User: Which surface of the Death-on-curing protein from Eubacteriales does this 93-residue minibinder cover?

Target: MKRISVEQVIKLHDKLVGATGGHTGVRDFKLLESALNNAYATFDGRDLYEALEAKCANICFCMVYNHPFIDGNKRIGLYVMLILLEYNEMKLDFSQDDLVDLGLGIANGTYKQDYIQKWIIDHKV

Starting binder: SSAAAFFAYILGVDLVAYLEVLLSYAEELLDDEEDDDDDDDEFYEVLFRYIYEAAKELKESPDGSRKFREFKELVKDSNPDLFQRIIEKVEAE

Predicted starting complex, target first:
Amino acid sequence: MKRISVEQVIKLHDKLVGATGGHTGVRDFKLLESALNNAYATFDGRDLYEALEAKCANICFCMVYNHPFIDGNKRIGLYVMLILLEYNEMKLDFSQDDLVDLGLGIANGTYKQDYIQKWIIDHKV
Amino acid sequence: SSAAAFFAYILGVDLVAYLEVLLSYAEELLDDEEDDDDDDDEFYEVLFRYIYEAAKELKESPDGSRKFREFKELVKDSNPDLFQRIIEKVEAE
Repeated sequence: MKRISVEQVIKLHDKLVGATGGHTGVRDFKLLESALNNAYATFDGRDLYEALEAKCANICFCMVYNHPFIDGNKRIGLYVMLILLEYNEMKLDFSQDDLVDLGLGIANGTYKQDYIQKWIIDHKV
Repeated sequence: SSAAAFFAYILGVDLVAYLEVLLSYAEELLDDEEDDDDDDDEFYEVLFRYIYEAAKELKESPDGSRKFREFKELVKDSNPDLFQRIIEKVEAE
């Protein structure tokens, strides 16, 4: 699977949050590394999250849950997920309402990792 | 893609500011010349597609022809090759 580095995510976050006047910066580097690397974890030599959709959903969820940045964790988590799916040649088709609903559900804690993965599968072309 | 307008809305910025964010990010990534063999044209093309879709949405928005012209003036001296590719593709469609 093609990956995005911690450095690439930090640079993207700086640009996104800087444009809104929010606080840039990493709150906890270890939690950021964990959020981006947990998807690739193995147990007994087997991937904990085997499917691309499972890995990308885990990254999005962990970015929100771990709160690694000062601001914009929900926004960067959703955007990194979509970039990684596209980078790995998965095309999605969704409306603005579909994306709004996903973002709101993640933000208020209603949608967990399993729902995010199902959402990706349900919108796959 | 409808995602461009949604991300601009969530960021609390207009579509021009969103385009500037994406262009600035793409330029920063292109300036990294440490390893040419790891140059990822596929990752750059993902960003290009996002930038292209946001630029197209801007042009098609209310008062979009004026906004798109102002955007072109703002960015014409930044990265001529990248901006010219995007502008030519948007204007061809």

Advisor: The site is mostly helical. It includes the target's hydrophobic L12, L16, L78, L82, I83 and L99, aromatic Y79, Y87 and F94, and charged K11, K15, R75 and E86. All structures and outcomes here are predictions, with no binding measurements behind them. The starting binder, our first reference, has no reliable placement on the target.

User: What does I10A do in the binder's first helix?

Advisor: The design underperforms in silico. Alanine removes most of a hydrophobic side chain, but neither version docks convincingly, so no contact explains the result.

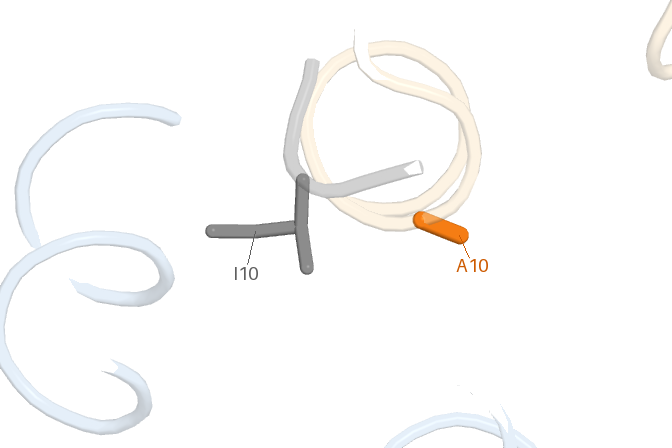
Close-up of I10A with the old binder laid onto the new pose, the old side chain gray and the new orange; target residues, blue in other close-ups, are too distant to be drawn. Throughout, dashed lines are the polar contacts of just the one model drawn; the discussion ignores those that don't recur across predictions.

User: And Y25F, in the second helix?

Advisor: It is predicted to diminish binding. The ring stays and its hydroxyl goes, though without a dependable pose I cannot name a lost partner.

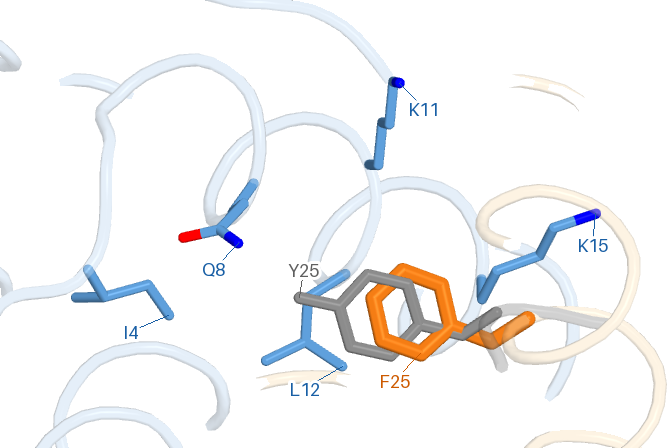
Y25F with target residues I4, Q8, K11, L12 and K15.

User: What about L11Q in the first helix?

Advisor: This design underperforms the reference in silico. A polar amide replaces a hydrophobic group, and the binder's position remains too uncertain to say why that matters.

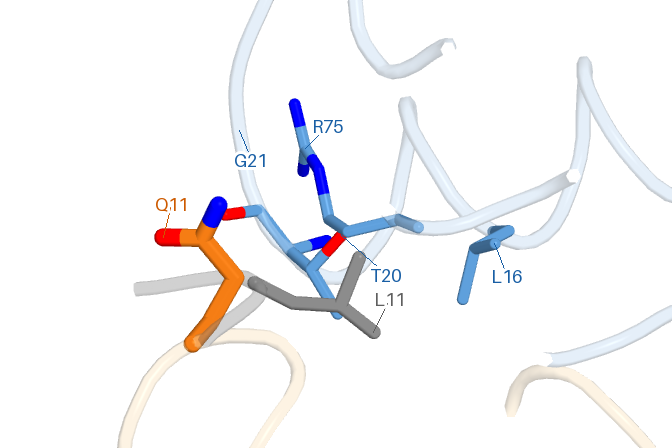
L11Q with target residues L16, T20, G21 and R75.

User: How does Y18I fare?

Advisor: Predicted binding diminishes. The second helix trades an aromatic ring and hydroxyl for a branched aliphatic side chain, again with no trustworthy contacts to compare.

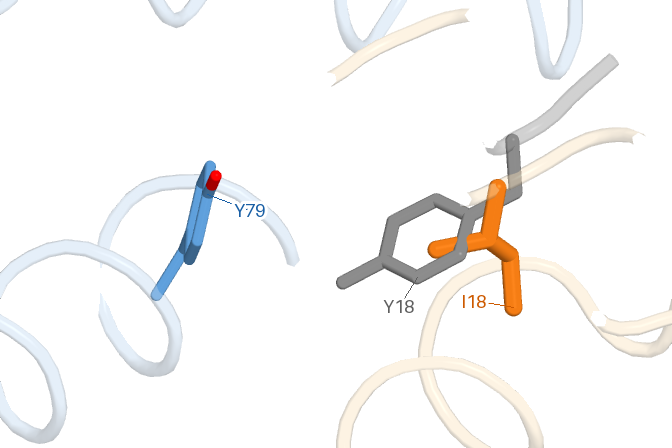
Y18I with the target's Y79.

User: And E42V, in the third helix?

Advisor: It underperforms in silico. Valine removes a negative charge and generally suits helices less well, but the unsettled docking leaves the cause open.

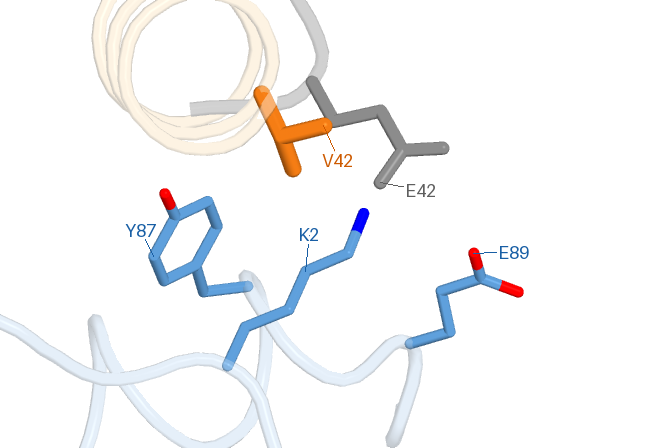
E42V with target residues K2, Y87 and E89.

User: What does the same exchange do in the second helix, as E28V?

Advisor: That substitution is predicted to diminish binding. The carboxylate is gone, and the binder still finds no definite placement.

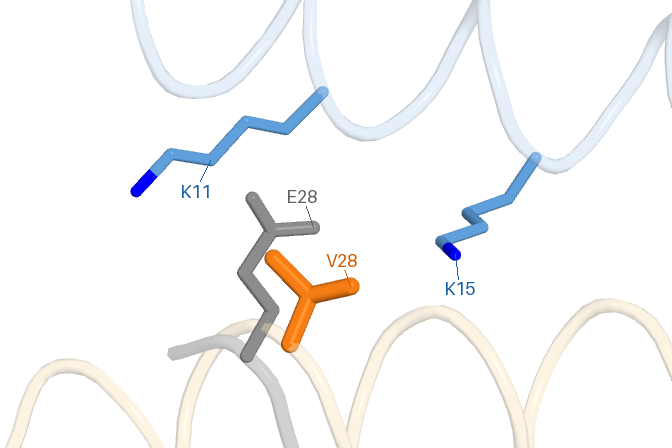
E28V with the target's K11 and K15.

User: And E28L?

Advisor: It also underperforms in silico, with no reliable pose. Leucine suits helices well, so the two results together suggest that losing glutamate matters more than valine's shape.

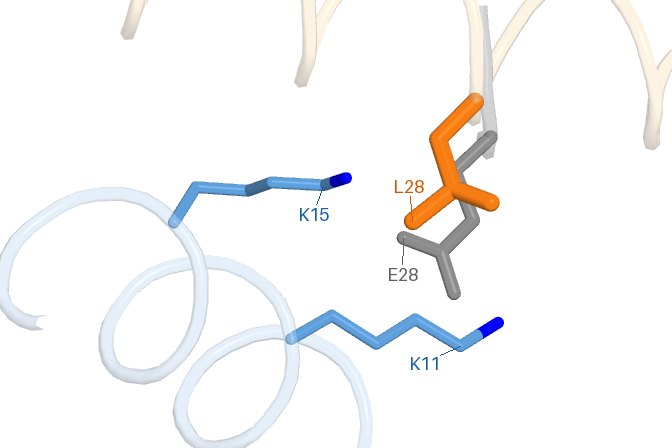
E28L with the target's K11 and K15.

User: What happens with A3R in the first helix?

Advisor: It is predicted to boost binding. The previously unplaced binder now has a defined pose, in which its R3 forms a salt bridge with the target's E86. The long, positive side chain plausibly anchors the helix in a way alanine cannot. This design becomes the reference.

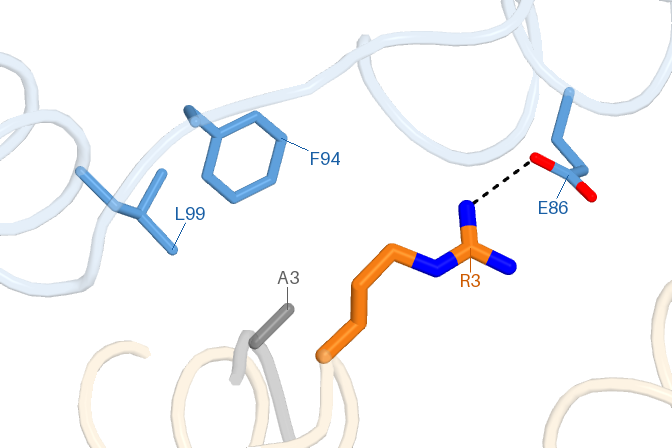
A3R with target residues E86, F94 and L99.

User: With R3 in place, what does I10A do?

Advisor: The modelled interface deteriorates. The binder's I10 rests against the target's L78 and L99, whereas alanine reaches only L99. The binder's Y9 gains contact with the target's Q96, but that apparently does not make up for the lost hydrophobic packing.

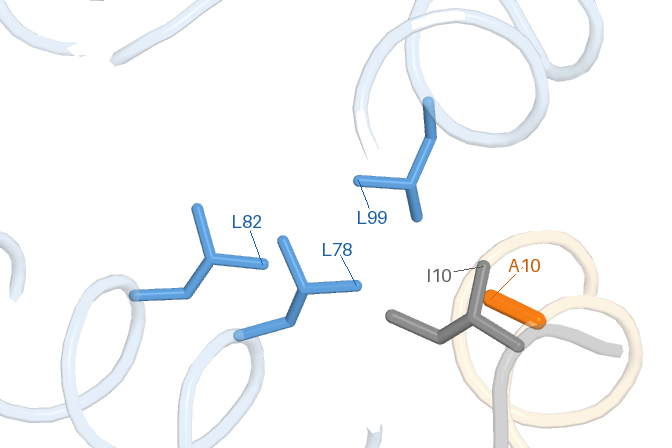
I10A with target residues L78, L82 and L99.

User: And F6A, one turn away?

Advisor: The modelled interface improves greatly. The binder's F6 lies against the target's F94, S95 and Q96. Alanine keeps only Q96, while the binder's neighboring F7 now meets the target's F94. The bulky ring at position 6 may have obstructed a better fit for F7. The reference now carries both A3R and F6A.

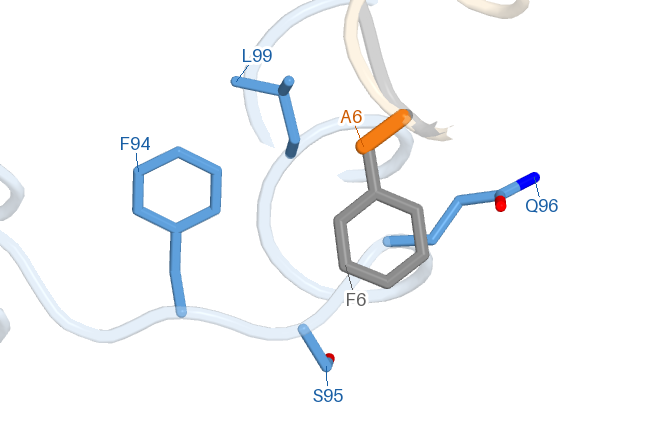
F6A with target residues F94, S95, Q96 and L99.

User: How does I10A fare against this reference?

Advisor: It underperforms in silico once more. Alanine again keeps the target's L99 and loses L78. Whether position 6 is large or small, isoleucine seems to supply the reach needed to span both leucines.

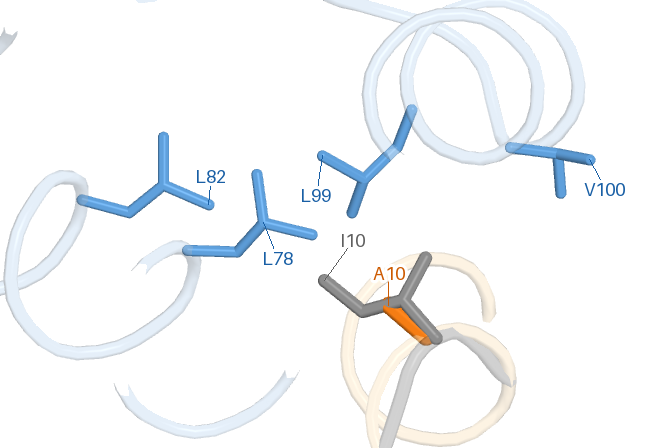
I10A with target residues L78, L82, L99 and V100.

User: What about D32E, in a binder loop?

Advisor: Predicted binding is essentially unchanged. Both acids form a salt bridge with the target's K11. The longer glutamate also comes near the target's negatively charged E7, with no evident net cost. The reference keeps D32.

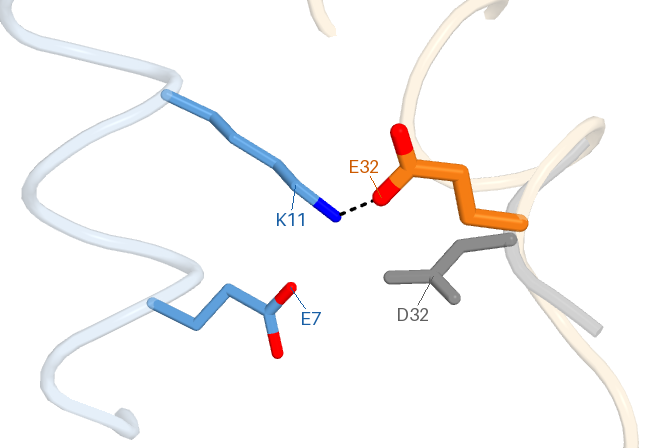
D32E with the target's E7 and K11.

User: And Y50F, in the third helix?

Advisor: The design is about level with the reference in silico. Either ring sits against the target's Y79 and E86, and phenylalanine adds I83. The binder's L22 also gains packing against the target's Y79, as does its R49 against E86. These additions bring no clear benefit, and the hydroxyl appears dispensable. Y50 stays.

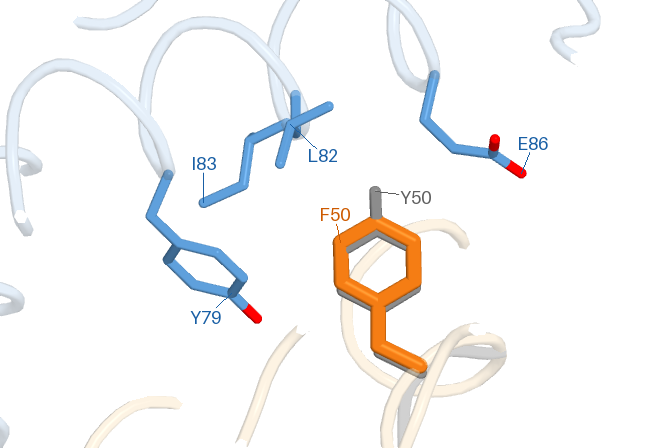
Y50F with target residues Y79, L82, I83 and E86.

User: What does V46M do in that helix?

Advisor: The modelled interface deteriorates. Methionine touches the target's E86 and Y87 just as valine does, but contacts shift elsewhere. The binder's F43 gains the target's Q8, while its F7 loses F94 and its Y50 loses Y79. The longer side chain may nudge the binder away from those aromatic partners.

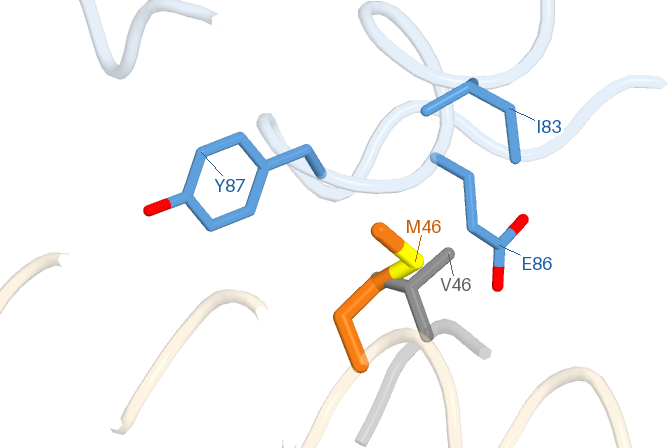
V46M with target residues I83, E86 and Y87.

User: And R49G?

Advisor: It is predicted to diminish binding. The binder's R49 pairs with the target's E86, despite lying near the like charge of K91. Glycine makes no lasting target contact, although the binder's Y50 picks up I83. The lost salt bridge is a likely cause, and glycine may also loosen the third helix.

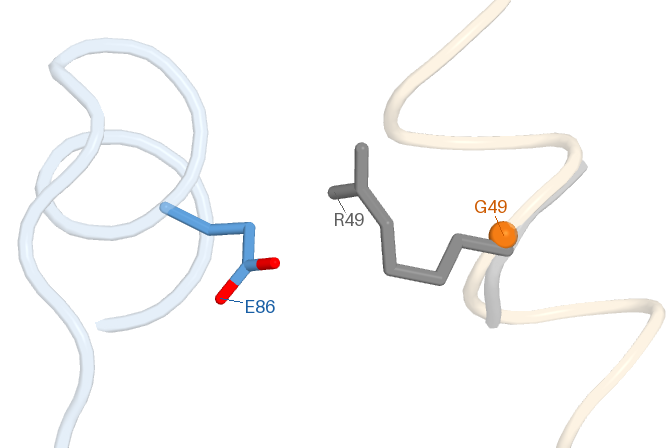
R49G with the target's E86.

User: What about L11W in the first helix?

Advisor: This design underperforms in silico. Leucine nestles against the target's L16, R75 and Y79, with a backbone hydrogen bond to R75. Tryptophan keeps all of these and adds V17 and I76. The binder's I10 also gains the target's R75 and V100, and its Y18 gains L16. However, the binder's F7, I10 and Y25 lose the target's F94, L78 and Q8, respectively. The large indole seems to win new contacts at the expense of more useful ones.

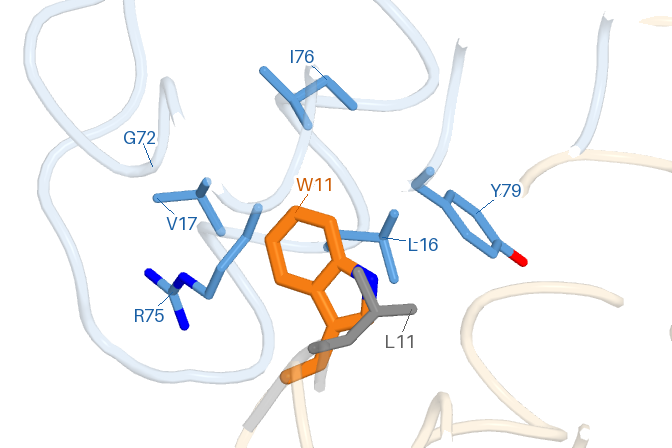
L11W with target residues L16, V17, G72, R75, I76 and Y79.

User: Which design is best overall?

Advisor: The one carrying A3R and F6A. It far outperforms the start in silico and has a confidently predicted interface.

Its sequence: SSRAAAFAYILGVDLVAYLEVLLSYAEELLDDEEDDDDDDDEFYEVLFRYIYEAAKELKESPDGSRKFREFKELVKDSNPDLFQRIIEKVEAE

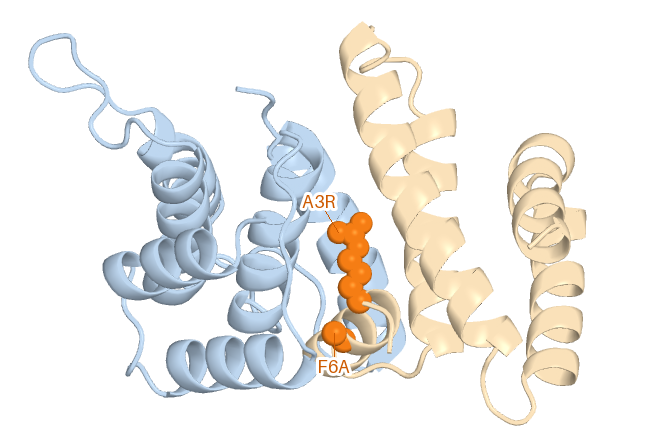
The whole final complex, with the target pale blue, the binder pale orange and the side chains changed by A3R and F6A as orange spheres.

User: What does this target want from a binder?

Advisor: The predictions favor arginines at binder positions 3 and 49, both paired with the target's E86. In the first helix they favor a small residue at 6 beside a hydrophobic group: F7 against the target's Y79, L82, F94 and L99, I10 across L78 and L99, and L11 against L16, R75 and Y79. Valine suits position 46, while either tyrosine or phenylalanine serves at 50, and either acid at 32.

The modelled interface also uses the binder's Y18 and Y25 for packing and hydrogen bonds at the target's Y79 and Q8, and its E28 and E42 for salt bridges to K15 and K2. Replacing these four is unfavorable, though that evidence comes only from designs without a settled pose. The binder's F43 contacts the target's I4, I83 and Y87, but no substitution tests it.

The predictions disfavor alanine at 10, glycine at 49 and, less certainly, polar glutamine at 11. They also argue against the extra bulk of tryptophan at 11 or methionine at 46, where new contacts come with lost packing elsewhere.